Side-chain swaps in an antibody Fv modelled against sulfurtransferase TusA

The target was the sulfurtransferase TusA: MSVVKPVLTVDVRGEMCPMPVLKTRQAITQINIGDVIEVLATDPASKSDLESWARKTGNKIVAVEEAETQAGVYRFLIQRLR

The starting antibody Fv had these variable domains: VH: EVQLVQSGAEVKKPGSSVKVSCKASGGTDSFYRISWVRQAPGQGLEWMGAIIMIFDIENYAQKFQGRVTITADESTSTAYMELSSLRSEDTAVYYCARMEPNQRFFQYWGQGTLVTVSS VL: NFMLTQPHSVSESPGKTVTISCTRSSGSIGSNVVQWYQQRPGSAPTTVIYENNKRPSGVPDRFSGSIDSSSNSASLTISGLKTEDEADYYCQSFDVSLSSEVFGGGTKLTVL

Computed backbone of the complex, before any changes:
Amino acid sequence: MSVVKPVLTVDVRGEMCPMPVLKTRQAITQINIGDVIEVLATDPASKSDLESWARKTGNKIVAVEEAETQAGVYRFLIQRLR
Amino acid sequence: EVQLVQSGAEVKKPGSSVKVSCKASGGTDSFYRISWVRQAPGQGLEWMGAIIMIFDIENYAQKFQGRVTITADESTSTAYMELSSLRSEDTAVYYCARMEPNQRFFQYWGQGTLVTVSS
Amino acid sequence: NFMLTQPHSVSESPGKTVTISCTRSSGSIGSNVVQWYQQRPGSAPTTVIYENNKRPSGVPDRFSGSIDSSSNSASLTISGLKTEDEADYYCQSFDVSLSSEVFGGGTKLTVL
């Protein structure tokens, strides 16, 4: 796994379905194709929602990491491909 | 006020399919999630899957993967659940239930649709 | 992947207090918020507690929810029991590993 530096962080900790997907969709239009964004979320439904969204939109989840904080934070690295 | 109205009761034979509708009325938002939850006679609640209406993102319980299809028609505010290869143990009341954006609970429930599978 | 275990039934007299437990089989009860639903016979469920301890508008304050990390459980407490509280009660939480909503098996509350 290569080290990837995101160009933007989308912080949706404390937000619930479907806000993580909505804000990620909005943010990804602000970056170049090939760039990576970081998404920080705490809603456990975010994992399946973002995976499904990335698949449907042709974008790539490059990494999913857990436990950045005690609050059960999920960290997604998402590469814009379209 | 949001209301969820489901299609009527159905009697089906084993091996067939059923498609239940859930029409939402009232409210102003399309960002809500519709889940399908069933309850066999005398049994508890069992989540089957969900769809986020505006994003058309589906998620299914592993037990039903391959047999259930959840779809939505946003223009009519209607969600559908189709269960195939029906067996007698699929006899249940099928509910649709709605989570509003930024909520983790089912605030609105349909009236339930009884599906009876018998030969 | 976890199960939520509830007692099959509980009973208590009007005016008294009852507590219904909801024990998570694996992983921490605190990792995902717990909801409680009331279902009267012949009716769809309604929410009485969400996000562990919050009440929706219209739910009386005699309904309360709590989490206990040491027993890995959630509890629904109903004080000042009324005959109208006779119903089935379900706890619910989200299982990240299965990407699924999980319901407890349900508890029948009888008010005698």

Residues are numbered sequentially along each chain shown. All structures and effects on binding came from structure prediction, and are presumably sensible estimates rather than measurements.

The site on TusA comprised a loop from Glu15 to Pro18, the helical stretch that followed it to Arg25, and a mostly helical segment from Asp43 to Lys56, with Tyr74 on a nearby strand. In the starting model, the heavy chain covered target Met16 to Arg25, reached Ser52 and Trp53, and formed salt bridges with Asp43, Asp49 and Lys56. The light chain met target Pro44 and Ala45. Each variant was built on, and compared with, the best design so far, termed the reference.

(1) Light-chain Phe94, in CDR-L3, rested against target Pro44 and Ala45 and was swapped to Tyr. Binding to the target was examined, and the predicted result was a gain over the starting design. Tyr94 kept the same partners, while heavy-chain Pro101 came into contact with target Pro18. The hydroxyl may have suited a partly polar environment while preserving the ring's packing, although no new hydrogen bond appeared. This variant became the reference.

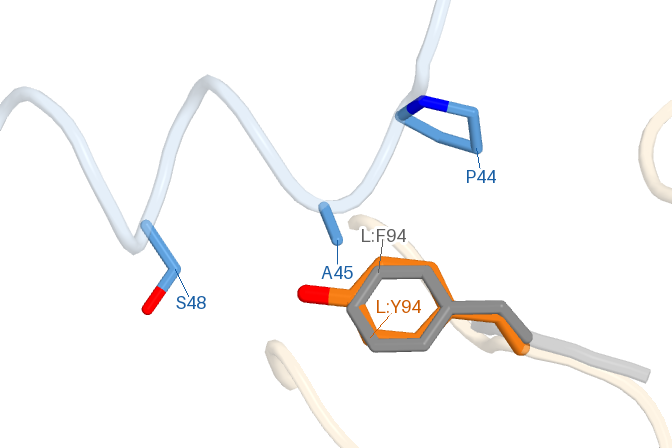
Light-chain Phe94 to Tyr beside target Pro44, Ala45 and Ser48, with the old side chain in gray, the new one in orange and target residues in blue. In every panel, a dashed line is a polar contact in that particular model; the text follows the consensus of the predictions, so the two can differ.

(2) Heavy-chain Asp56 to Glu was combined with light-chain Tyr94 to Lys. Asp56, in CDR-H2, had held target Lys56 through a salt bridge and a backbone hydrogen bond, and Tyr94 had covered target Pro44 and Ala45. The computed effect on binding was strongly unfavorable. Glu56 retained only the hydrogen bond, and Lys94 touched only Ala45. Light-chain Ser99 gained a hydrogen bond to target Ser48, but heavy-chain Arg33 and Ile52 lost contact with target Cys17. The broken salt bridge, the missing ring or both could have been responsible.

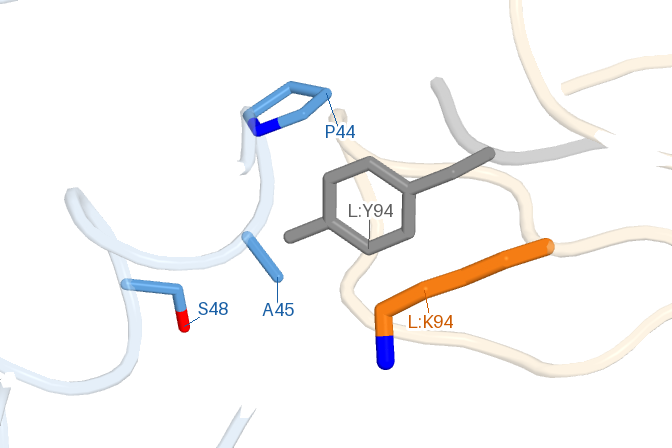
Light-chain Tyr94 to Lys, with target Pro44, Ala45 and Ser48.

(3) Light-chain Val96, a CDR-L3 residue lying against target Pro44, was swapped to Thr. Relative to the reference, this did not appreciably alter the modelled association, and Val stayed. Thr96 still touched Pro44, presumably because it shares valine's branched shape. Elsewhere, the salt bridge between heavy-chain Arg104 and target Asp43 disappeared without evident cost.

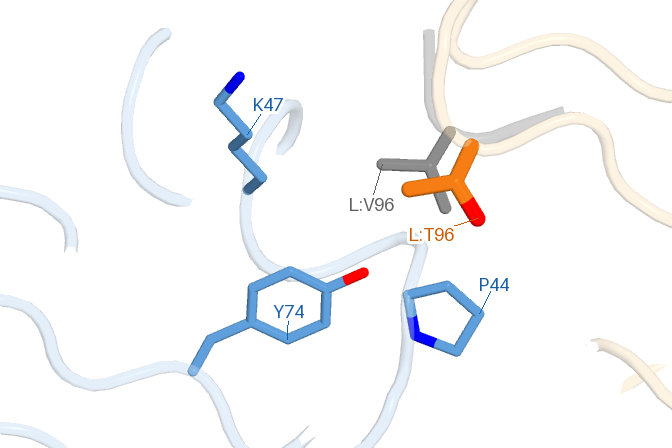
Light-chain Val96 to Thr, with target Pro44, Lys47 and Tyr74.

(4) Heavy-chain Ile57, in CDR-H2, contacted target Ser52 and Trp53 and was swapped to Leu. Scoring suggested essentially unchanged binding in the model, so the reference stood. Leu57 additionally reached target Val21 and Lys56, while heavy-chain Pro101 left target Pro18. Either aliphatic isomer appeared to fit here, and wider contact brought no clear benefit.

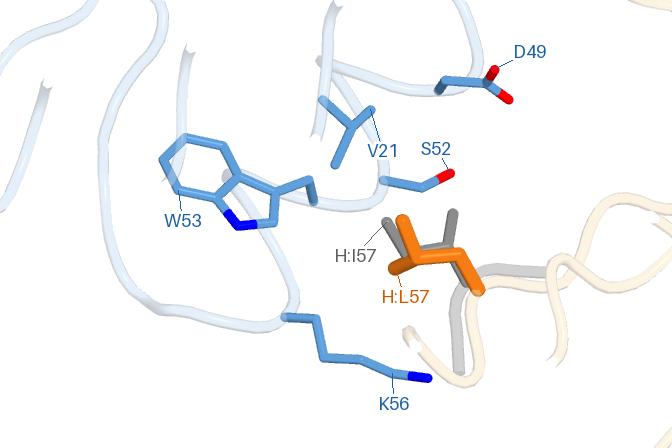
Heavy-chain Ile57 to Leu, with target Val21, Asp49, Ser52, Trp53 and Lys56.

(5) Heavy-chain Phe55 to His was paired with light-chain Glu51 to Leu. Phe55, in CDR-H2, had spanned target Pro18, Val21, Leu22 and Arg25, whereas Glu51, in CDR-L2, had only grazed target Met16. When binding was computed, the result was a large loss relative to the reference. The variant could not be placed reliably on TusA, so its contacts were unknown. A polar imidazole may have suited this largely hydrophobic patch poorly, but the light-chain swap could also have contributed.

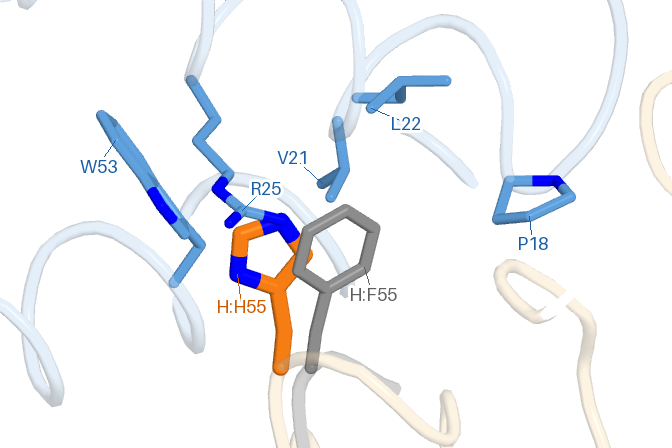
Heavy-chain Phe55 to His, with target Pro18, Val21, Leu22, Arg25 and Trp53.

(6) Heavy-chain Phe31, in CDR-H1, lay over target Pro18 and Leu22 and was swapped to Leu. The predicted effect on binding was favorable, and the variant became the reference. Leu31 kept both partners, although heavy-chain Pro101 lost contact with target Pro18. The contacts alone did not explain the gain; a smaller, more flexible hydrophobic side chain perhaps fitted this surface more easily.

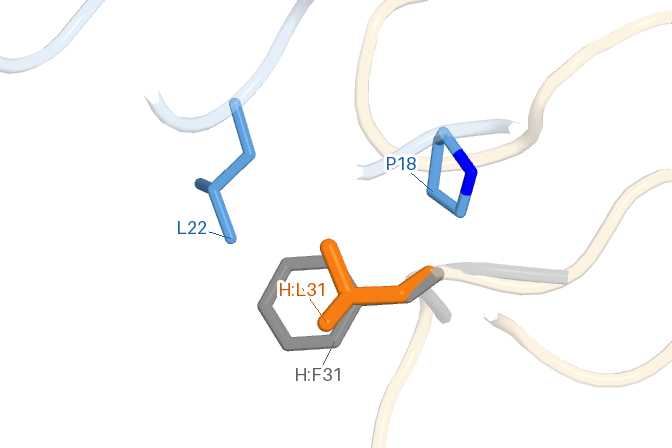
Heavy-chain Phe31 to Leu, with target Pro18 and Leu22.

(7) Heavy-chain Phe55 to Val was combined with light-chain Val33 to Pro. The ring had covered target Pro18, Val21, Leu22 and Arg25, while Val33, in CDR-L1, had no consistent partner on TusA. Relative to the reference, the pair left the predicted association about the same and was not kept. Val55 reached only target Val21 and Leu22, and Pro33 stayed off the interface. Heavy-chain Leu31 and Ile52 lost target Leu22 and Pro18, respectively, but heavy-chain Ile54 took up both, and heavy-chain Asn59 hydrogen-bonded to target Asp49. These neighbors may have compensated for the ring.

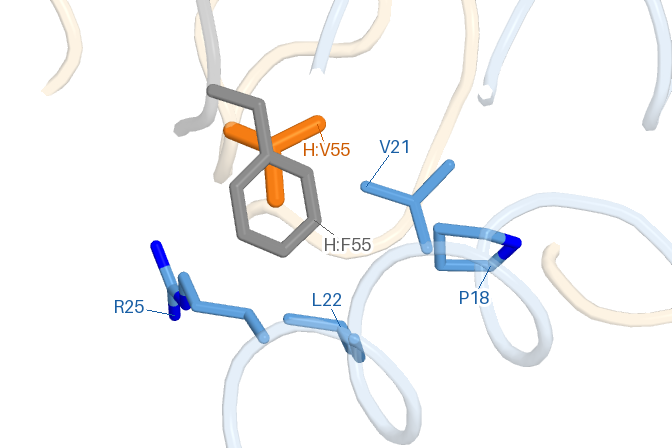
Heavy-chain Phe55 to Val, with target Pro18, Val21, Leu22 and Arg25.

(8) Light-chain Val96 to Thr, at the contact with target Pro44, was tried again, now alongside heavy-chain Leu31. Scoring suggested no real change in predicted binding, and Val remained. Thr96 preserved the Pro44 contact. Heavy-chain Arg104 again lost its salt bridge to target Asp43, possibly offset by new packing of heavy-chain Ile57 against target Asp49 and Lys56.

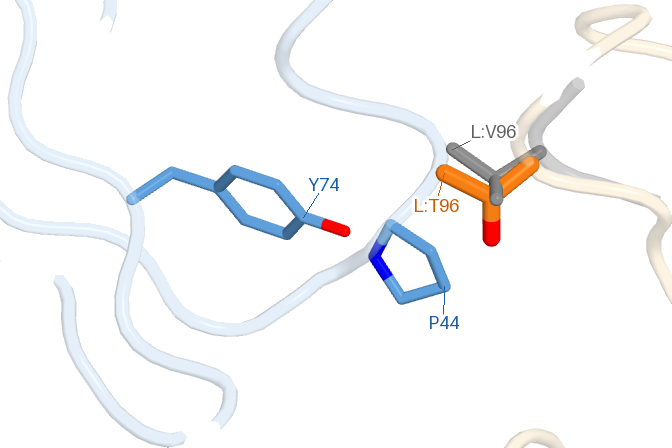
Light-chain Val96 to Thr, with target Pro44 and Tyr74.

(9) Heavy-chain Glu100 to Tyr accompanied light-chain Val96 to Leu. Glu100, in CDR-H3, had brushed target Cys17, and Val96 had met target Pro44. Examination of modelled binding showed a large loss against the reference. Tyr100 remained marginal to Cys17, Leu96 extended from Pro44 to target Lys47 and Tyr74, and heavy-chain Leu31 lost target Leu22. Added bulk at either position, or removal of the charge, may have disturbed the fit, but the swaps were not tested separately.

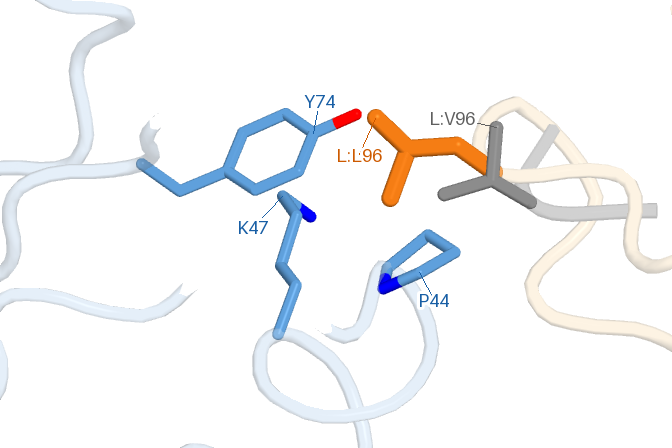
Light-chain Val96 to Leu, with target Pro44, Lys47 and Tyr74.

(10) Light-chain Pro56, a CDR-L2 residue without lasting target contact, was swapped to Leu. The computed effect on binding was negligible, and the swap was not retained. Leu56 likewise lay away from TusA, which probably accounted for the tolerance, although heavy-chain Pro101 regained target Pro18.

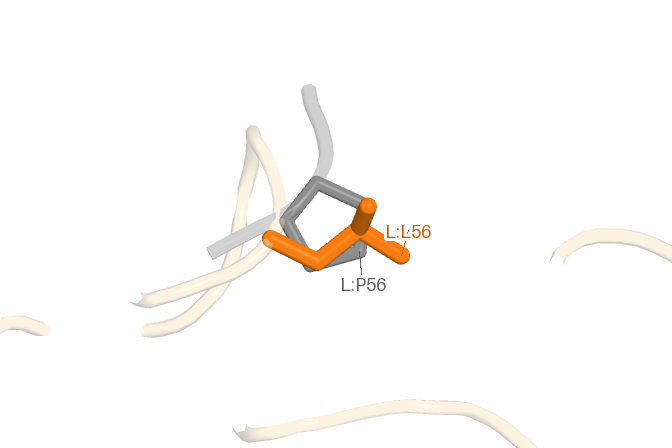
Light-chain Pro56 to Leu, with no target residue near enough to be drawn.

(11) Heavy-chain Arg33, in CDR-H1, touched target Cys17 and formed a salt bridge with target Asp49; it was swapped to Tyr. Relative to the reference, this greatly weakened the predicted association. Tyr33 kept the Cys17 contact but could not pair with the charge of Asp49. New contacts from heavy-chain Asn59 to target Ser48 and heavy-chain Pro101 to target Pro18 did not compensate. Since the swap was made alone, loss of the positive charge was the likeliest cause.

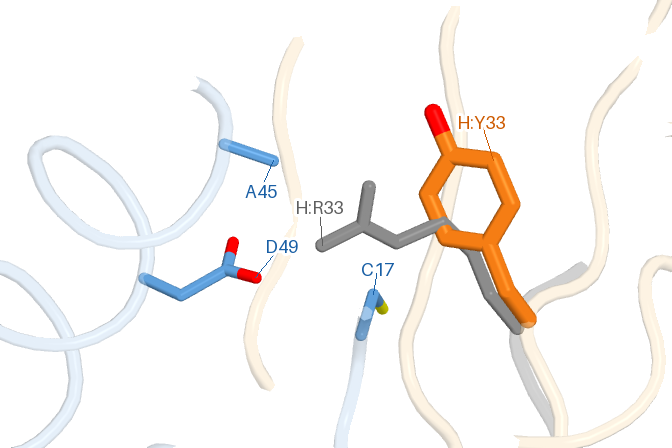
Heavy-chain Arg33 to Tyr, with target Cys17, Ala45 and Asp49.

(12) Heavy-chain Arg104 to Leu was combined with light-chain Asn32 to Ile. Arg104, in CDR-H3, had lain against target Met16 and paired with target Asp43, and Asn32, in CDR-L1, had touched target Pro44. Scoring pointed to roughly unchanged computed binding, and neither swap was kept. Leu104 retained Met16 without the salt bridge, Ile32 made no persistent contact, and heavy-chain Asn59 hydrogen-bonded to target Ser48. The charge pair at target Asp43 thus seemed more dispensable than that at Asp49.

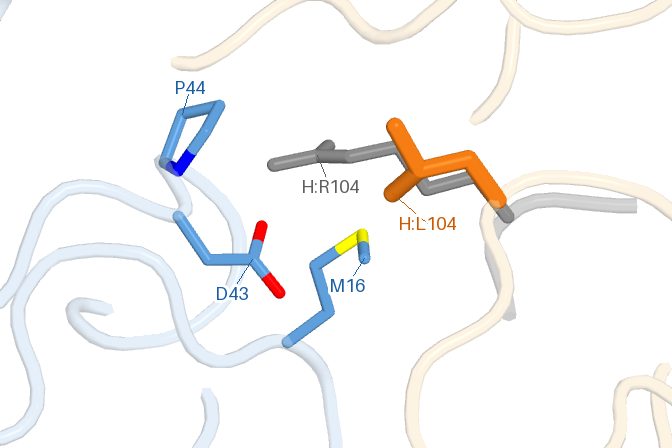
Heavy-chain Arg104 to Leu, with target Met16, Asp43 and Pro44.

(13) Heavy-chain Phe55 to Val was made alone, removing the ring from target Pro18, Val21, Leu22 and Arg25. Binding was examined, and the prediction was near parity with the reference, which stood. Val55 touched only Val21. Heavy-chain Leu31 and Ile52 lost target Leu22 and Pro18, respectively, and the salt bridge to target Asp43 opened. New hydrogen bonds from heavy-chain Asn59 to target Ser48 and Asp49 may have balanced these losses.

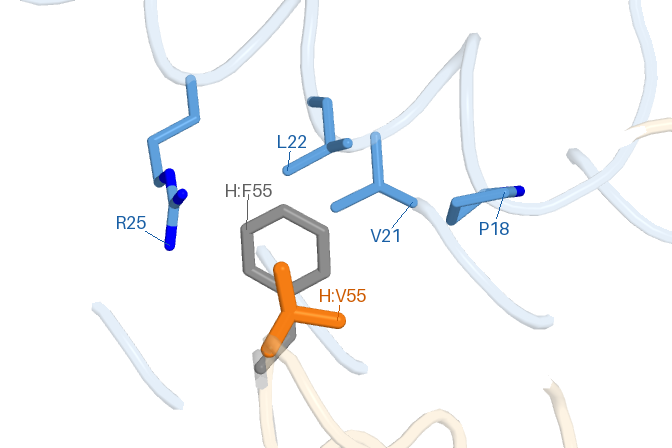
Heavy-chain Phe55 to Val, with target Pro18, Val21, Leu22 and Arg25.

(14) Heavy-chain Met53 to Pro was paired with light-chain Val96 to Thr. Met53, in CDR-H2, had no stable target contact, and Val96 had rested on target Pro44. The pair was favorable for predicted binding, and both swaps entered the reference. Pro53 also lacked a target partner, and Thr96 kept Pro44. Heavy-chain Ile57 gained target Asp49, and the salt bridge to target Asp43 was lost. Because Thr96 alone had been neutral on the same reference, the gain probably depended on Pro53, which may have stiffened CDR-H2 in a useful conformation.

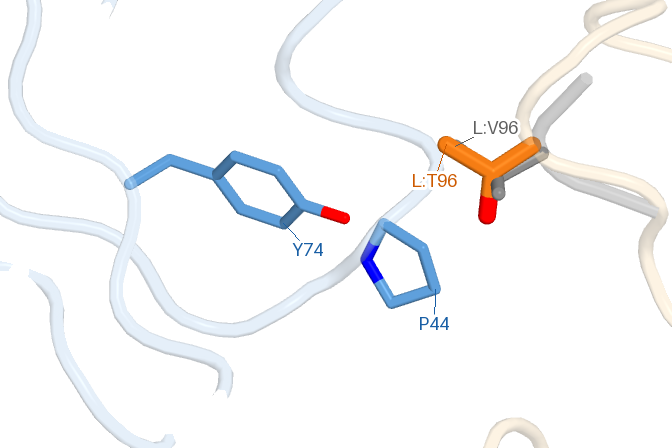
Light-chain Val96 to Thr, with target Pro44 and Tyr74.

(15) Heavy-chain Phe55 to Leu and Ile57 to Leu were made together. Phe55 had covered target Pro18, Val21, Leu22 and Arg25, and Ile57 had met target Asp49, Ser52 and Trp53. Scoring suggested far poorer binding in the model. Leu55 retained only Val21, while Leu57 exchanged Asp49 for target Val21 and Lys56. Val55 and Leu57 had each been tolerated earlier, so losing the ring was not a sufficient explanation. The loop, now carrying Pro53, was perhaps less able to accommodate both changes.

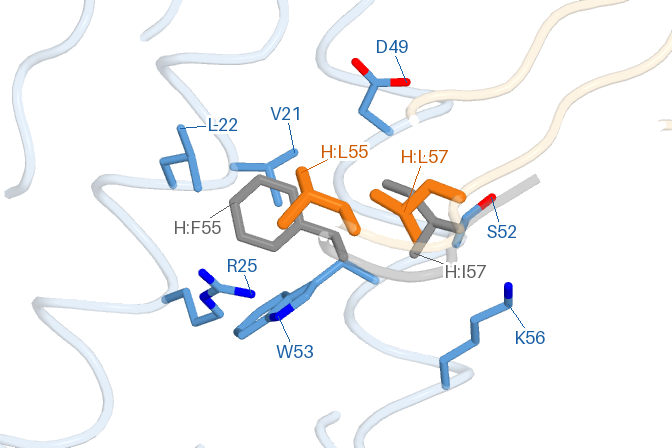
Heavy-chain Ile57 to Leu and Phe55 to Leu, with target Val21, Leu22, Arg25, Asp49, Ser52, Trp53 and Lys56.

The best design overall was variant 14, predicted to bind far better than the start, with a confidently modelled interface. It carried heavy-chain Leu31 and Pro53 and light-chain Tyr94 and Thr96.

Its sequences were: VH: EVQLVQSGAEVKKPGSSVKVSCKASGGTDSLYRISWVRQAPGQGLEWMGAIIPIFDIENYAQKFQGRVTITADESTSTAYMELSSLRSEDTAVYYCARMEPNQRFFQYWGQGTLVTVSS VL: NFMLTQPHSVSESPGKTVTISCTRSSGSIGSNVVQWYQQRPGSAPTTVIYENNKRPSGVPDRFSGSIDSSSNSASLTISGLKTEDEADYYCQSYDTSLSSEVFGGGTKLTVL

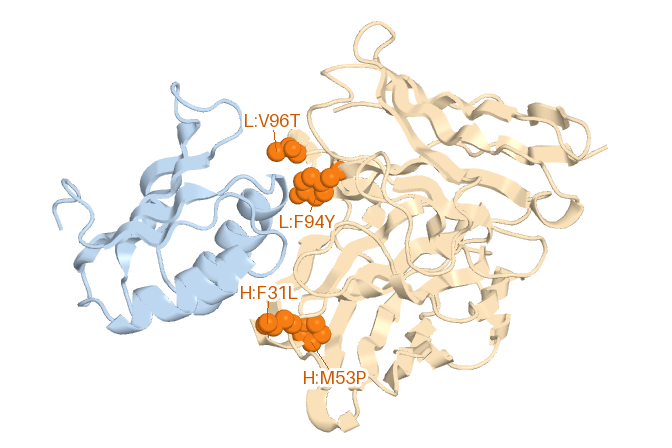
The final complex, with TusA in pale blue, the Fv in pale orange and side chains that differ from the start as orange spheres.

Overall, the predictions favored hydrophobic cover for target Pro18, Val21 and Leu22, supplied by heavy-chain Leu31, Ile52 and Phe55, and an aliphatic residue at heavy-chain position 57 against target Ser52 and Trp53. Leu was preferred to Phe at heavy-chain position 31, and Pro at position 53 appeared to help indirectly. Over target Pro44 and Ala45, they favored Tyr at light-chain position 94, with a compact Val or Thr at 96.

Among polar contacts, the favored design kept heavy-chain Asp56 and Glu58 paired with target Lys56, and heavy-chain Asn102 hydrogen-bonded to the backbone of target Met16 and Cys17, although Glu58 and Asn102 were never varied. Arg was strongly preferred to Tyr at heavy-chain position 33, even though it was not among the final model's contacts, whereas the salt bridge to target Asp43 appeared optional. The predictions also disfavored four pairs whose members could not be blamed individually: heavy-chain Glu56 with light-chain Lys94, heavy-chain His55 with light-chain Leu51, heavy-chain Tyr100 with light-chain Leu96, and leucines at both heavy-chain positions 55 and 57.